# A nanobody against profilin, residue by residue

The target is profilin from Heteroconchia.

Target sequence: MGTLEQMPSSWNEYIGTVLSDSGHVSRSAIYGISDSRKWASSAGFDVTSDEVRSLVVGFTDPSRLWKDGVHLGGRKYTCTRSESSLIVGRESADGNGCVIFRCCKCLVIGTHEGEAHPGGCYSVVTKLGEYLKEHGI

Starting nanobody, numbered sequentially along the chain: EVQLVESGGGLVQPGGSLTLSCAASGSLTSFILLAWYRQAPGKKRELVAGIADDGRLFYMDSVKGRFTISRDNAKNSVYLQMNSLRAEDTAVYYCAAPKFYWGGADYWGQGTLVTVSS

No experiment stands behind these structures or binding outcomes; all are computed predictions.

## The CDR2 and CDR3 surfaces

In mutant R56→G, predicted binding to the target is diminished. R56, in the binder's CDR2, lies against W39 on a strand of the target. Arginine offers an indole ring a long aliphatic stem and a flat, charged tip, while glycine offers neither and makes the loop more flexible. The mutant cannot be placed reliably, so lost packing is only the likely cause, and we keep R56.

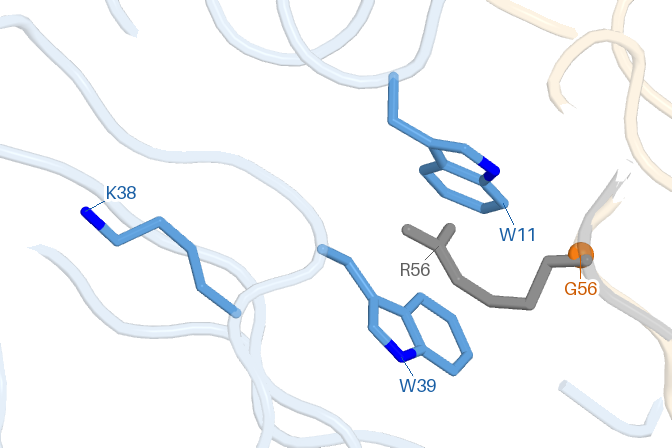
R56→G laid onto the earlier design's pose, with the old side chain in gray, the new residue in orange and target W11, K38 and W39 in blue. Only one of the repeated predictions is pictured each time, with dashes for its possible hydrogen bonds; a bond that most other predictions lack is treated as absent in the text.

With the K99→F variant, the binder is expected to hold the target about as before. Either residue at this CDR3 position rests on target M7 and hydrogen-bonds to target Y131 through the main chain, which needs no particular side chain. Binder D53 picks up packing on target S10, and binder F58 on target I137, to no clear benefit. K99 stays.

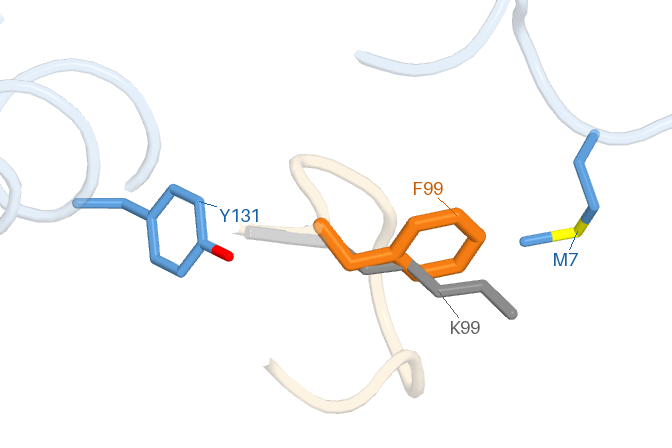
K99→F beside target M7 and Y131.

The computed outcome of F58→K is a less stable complex. F58 in CDR2 sits against target W39 and K105. Lysine gives up the aromatic face and would bring a positive charge close to the target's own lysine. Either could hurt, though no dependable pose emerges to tell them apart. The starting sequence remains the working design.

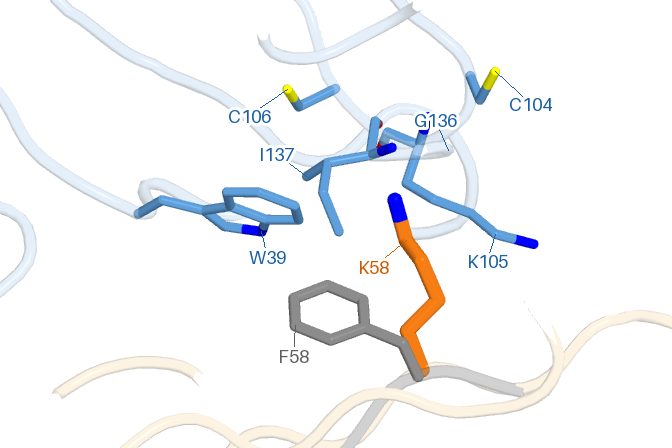
F58→K laid onto the earlier design's pose, near target W39, K105, G136 and I137.

If we introduce Y101→T, we see tighter predicted binding. The CDR3 tyrosine touches target M7, Y14 and V18, whereas threonine makes no persistent contact in this model, so the contacts do not explain the gain. Possibly the smaller residue lets its neighbours in the loop settle better against the target. T101 enters the working design.

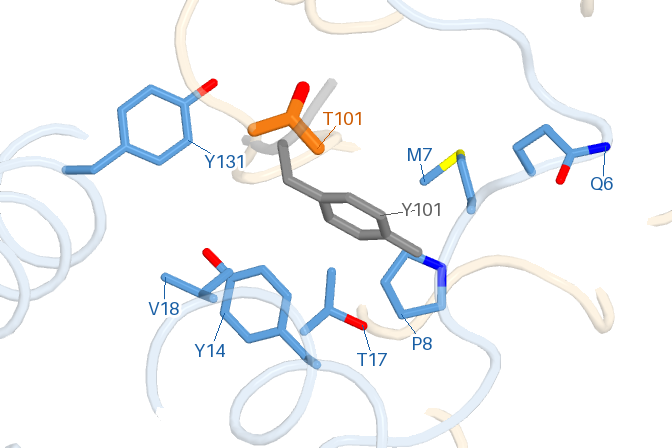
Y101→T with nearby target residues, including M7, P8, Y14 and V18.

Once L57→A is made, the modelled interaction with the target is severely undermined. L57 has no lasting contact with profilin, yet the alanine mutant has no convincing bound arrangement. The position lies between binder R56 and F58, so leucine may support the stretch of CDR2 that presents them, although the interface contacts cannot show this. We retain L57.

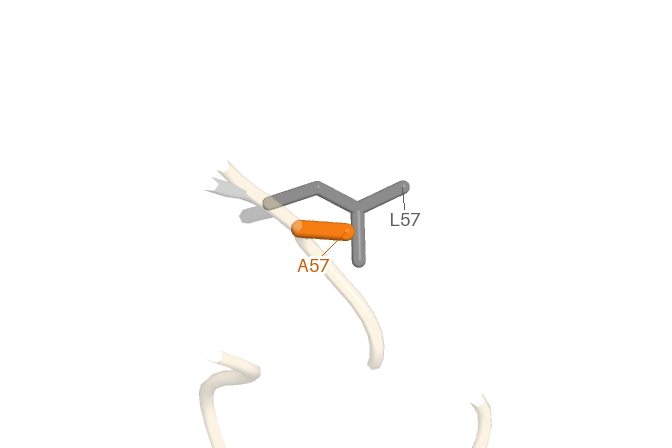
L57→A laid onto the earlier design's pose, with no target residue close enough to be drawn.

Mutant D53→S shows enhanced binding in the prediction. This CDR2 aspartate leans on target S10 and hydrogen-bonds to its backbone; serine bonds to the backbone of target S9 instead. A small, neutral hydroxyl can donate as well as accept, and costs less to desolvate than a carboxylate, which may suit this target loop. S53 is carried forward with T101.

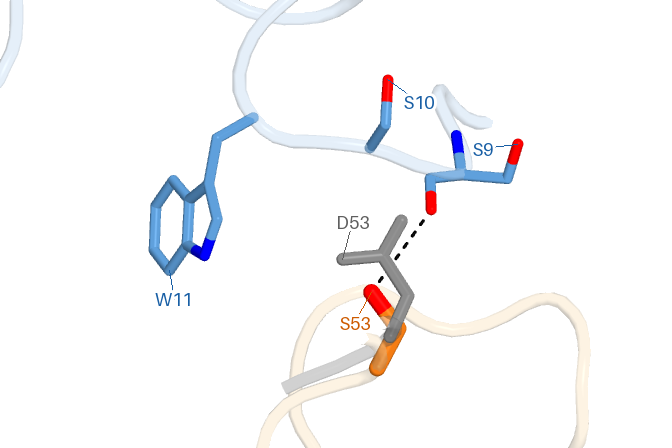
D53→S next to target S9, S10 and W11.

## CDR3 and CDR1 against the helices

Once the W102→R variant is in place, the binder is predicted to hold the target far more loosely. In the working design, W102 of CDR3 spans target V18 and K127, which belong to helices near opposite ends of the chain. Arginine yields no trustworthy pose. It would put a positive charge beside a valine and a lysine, probably a poor exchange for a broad indole. W102 is kept.

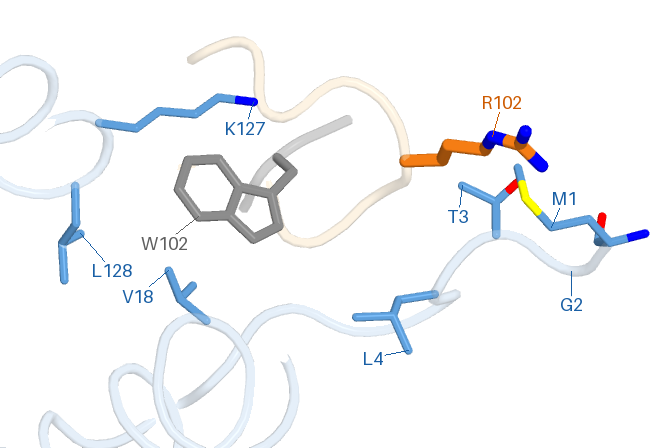
W102→R laid onto the earlier design's pose, among target residues including L4, V18, K127 and L128.

The outcome of W102→S is a greatly destabilized complex in the model. Again the binder cannot be positioned with confidence. Serine is uncharged and too short to cover target V18 and K127, so repulsion alone cannot account for both results at this position. Loss of the large ring is the likelier common cause, and tryptophan stays.

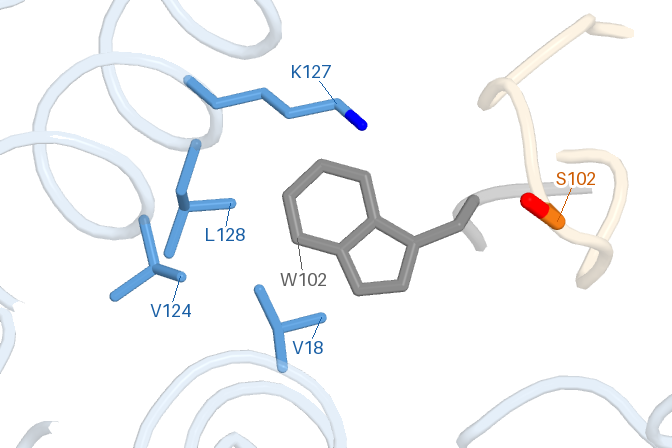
W102→S laid onto the earlier design's pose, facing target V18, V124, K127 and L128.

If we introduce I32→Q, predicted binding becomes much looser. I32 in CDR1 nestles against target P8, S9, S10, W11 and Y14, where a loop runs into a helix. Glutamine is longer, and its amide may find no hydrogen-bond partners in so close a fit. With no reliable structure for the mutant, that remains an inference. The edit is dropped.

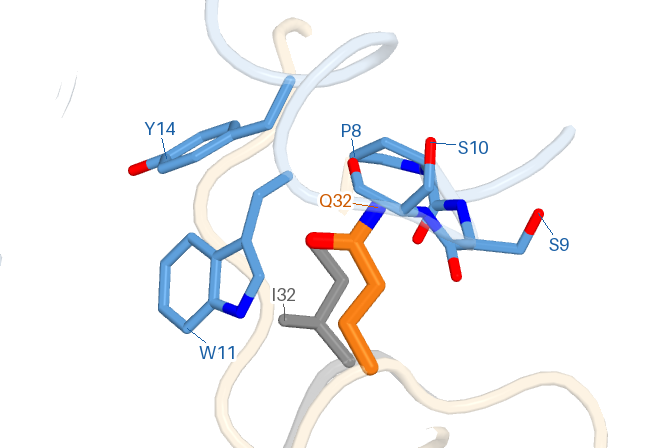
I32→Q laid onto the earlier design's pose, with target P8, S9, S10, W11 and Y14.

Once I32→P is made, the computed interaction is undermined. Of isoleucine's contacts, proline retains only a glancing touch on target W11, and binder T101 loses a contact it has by now made with target P8. Being nonpolar is apparently not enough: proline folds back onto the main chain, reaching less far and constraining the loop. The working design is unchanged.

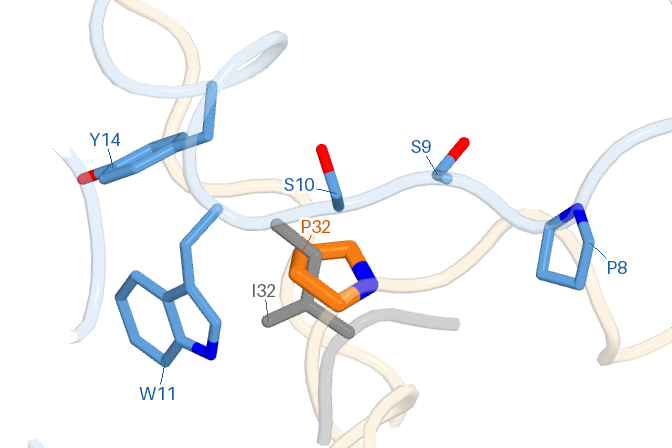
I32→P alongside target P8, S9, S10, W11 and Y14.

In mutant D106→A, expected binding is diminished. D106 in CDR3 hydrogen-bonds to target Y131 and H135 and lies against the histidine, while alanine only grazes them. Elsewhere, binder I32 loses target P8 and S9, and binder S53 moves its hydrogen bond from target S9 to S10. New packing of binder F58 on target W11 and binder F100 on target V18 does not compensate. The carboxylate seems to anchor the loop to these polar rings, and we keep it.

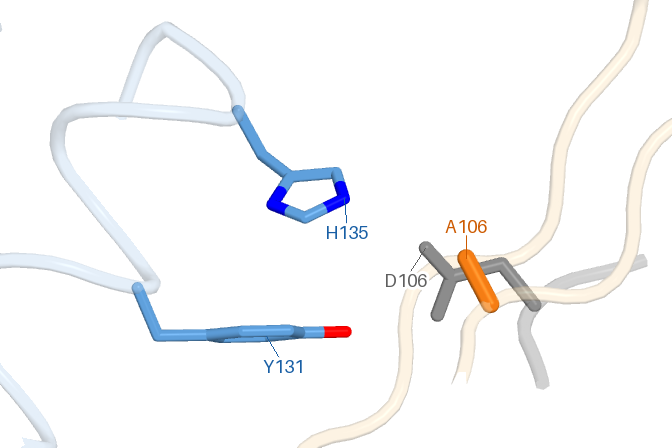
D106→A opposite target Y131 and H135.

With the F100→W variant, the modelled binder grips the target more loosely. F100 in CDR3 lies among target Y14, Y131 and L132. Tryptophan keeps these partners and adds target W11, but the main-chain hydrogen bond switches from target Y131 to Y14. The contacts give no clear reason for the loss; perhaps the larger ring fits only with some strain. F100 remains.

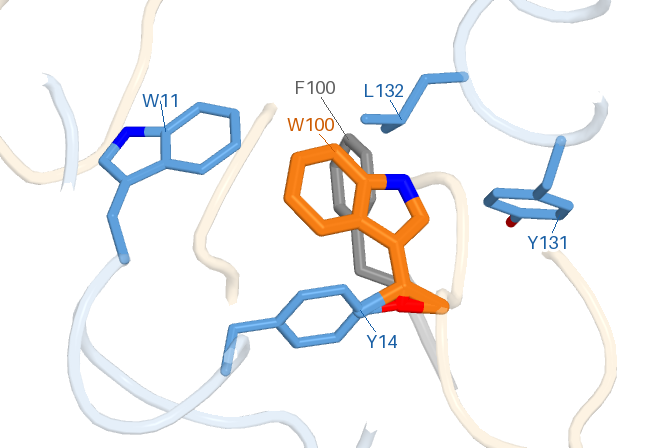
F100→W among target W11, Y14, Y131 and L132.

The predicted outcome of I32→V is a more stable complex. Valine holds on to target S10, W11 and Y14 while letting go of P8 and S9. Binder A52 now meets target W11, binder K99 trades target M7 for a salt bridge with E13, and binder F100 trades target L132 for V18. Binder T101 leaves target P8.

Unlike glutamine or proline, valine preserves isoleucine's branched, nonpolar shape, and being one carbon smaller may let the whole binder reseat. V32 joins S53 and T101 in the working design.

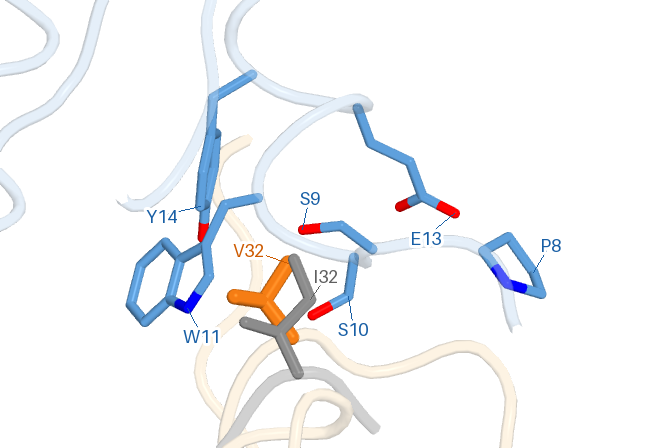
I32→V with target P8, S9, S10, W11, E13 and Y14.

If we introduce W102→R on this new background, we see far looser computed binding. The tryptophan now covers target V124 as well as V18 and K127, and arginine once more gives no credible placement. The apparent need for a broad ring across these helices survives the change in CDR1, so W102 is retained.

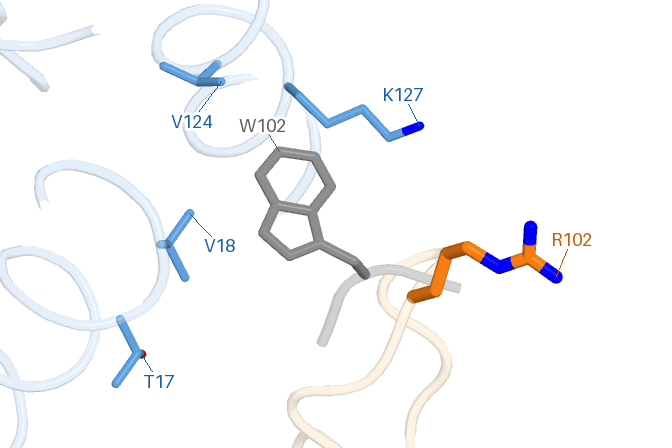
W102→R laid onto the earlier design's pose, near target T17, V18, V124 and K127.

## CDR2 beside target W11 and W39

Once A52→D is made, the predicted interaction is strengthened. Alanine at this CDR2 position simply touches target W11; aspartate keeps that packing and adds a hydrogen bond, presumably to the indole NH. Binder D54 loses its own bond to the same tryptophan, so the role passes between neighbours, and position 52 may offer the better geometry. D52 is carried forward.

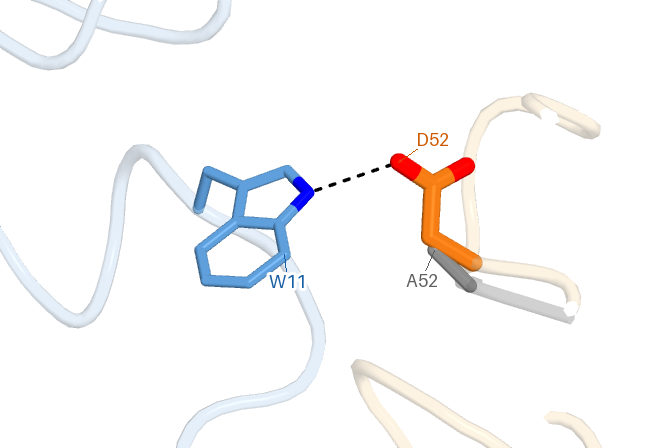
A52→D beside target W11.

Mutant R56→L has diminished binding in the model. Leucine still rests on target W39, but binder F58 loses target I137 and binder D106 no longer packs against target H135. Taken with the glycine result, this suggests that merely touching the tryptophan is insufficient. Arginine's reach, or a cation–π attraction to the ring, may be what counts. R56 stays.

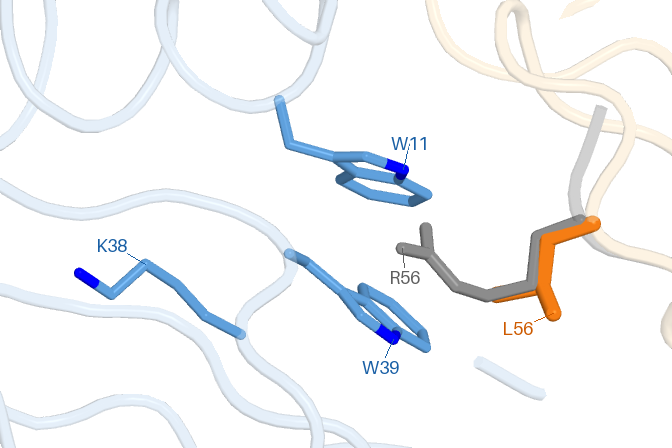
R56→L with target W11, K38 and W39.

With the D54→E variant, the binder is expected to hold the target more loosely. D54 in CDR2 now only brushes target W11 and W39, and glutamate keeps no stable contact at all. Such light contacts hardly explain the result. The shorter aspartate may be better at shaping the CDR2 turn, and we leave it in place.

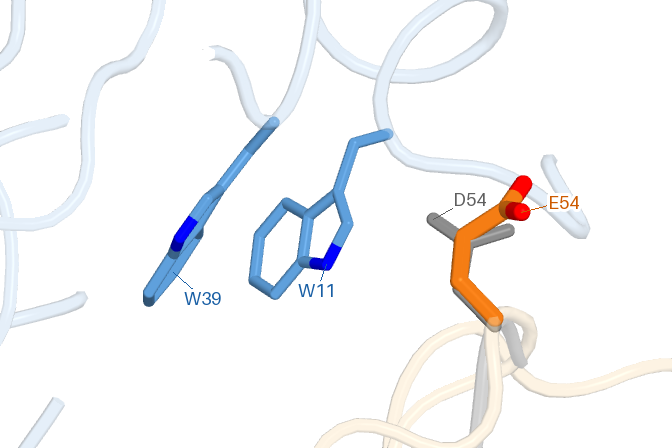
D54→E near target W11 and W39.

## The whole interface

The best design overall carries I32→V/A52→D/D53→S/Y101→T. It is predicted to bind far better than the starting nanobody, and its interface is modelled with confidence.

Final sequence: EVQLVESGGGLVQPGGSLTLSCAASGSLTSFVLLAWYRQAPGKKRELVAGIDSDGRLFYMDSVKGRFTISRDNAKNSVYLQMNSLRAEDTAVYYCAAPKFTWGGADYWGQGTLVTVSS

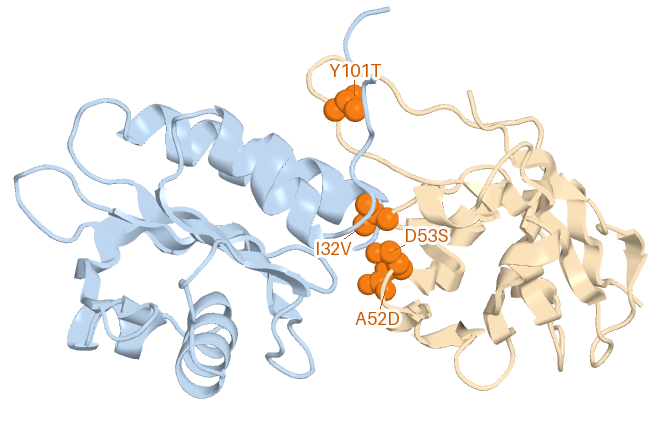
The final complex, with the target in pale blue, the binder in pale orange and the side chains that differ from the start as orange spheres.

On profilin's helices, the predictions favor aromatic side chains from CDR3. In the final model, binder F100 covers target Y14, V18, K127, L128 and Y131, while binder W102 covers target V18, V124 and K127. Extra bulk is no general remedy, since phenylalanine is preferred to tryptophan at binder position 100 and threonine to tyrosine at 101. Beside this patch, the models favor a carboxylate at binder 106, bonded to target Y131 and H135. Binder position 99, which bonds through its main chain, accepts lysine or phenylalanine.

Around target S9, S10 and W11, compact binder residues do best: a branched, nonpolar valine at 32, an aspartate at 52 to bond to the tryptophan, and a serine at 53 to bond to the loop backbone. Target W39 is best served by binder R56 and the ring of F58. Binder L33, Y37 and L47 meet the target's C-terminal I137, H135 and G136 respectively, though no edit tests them.

The predictions argue against glutamine or proline at binder position 32, giving up the ring at 58 or 102, replacing R56 with glycine or leucine, and removing the carboxylate at 106. They also favor keeping binder L57 and D54, which touch the target little or not at all but may hold CDR2 in the shape it needs.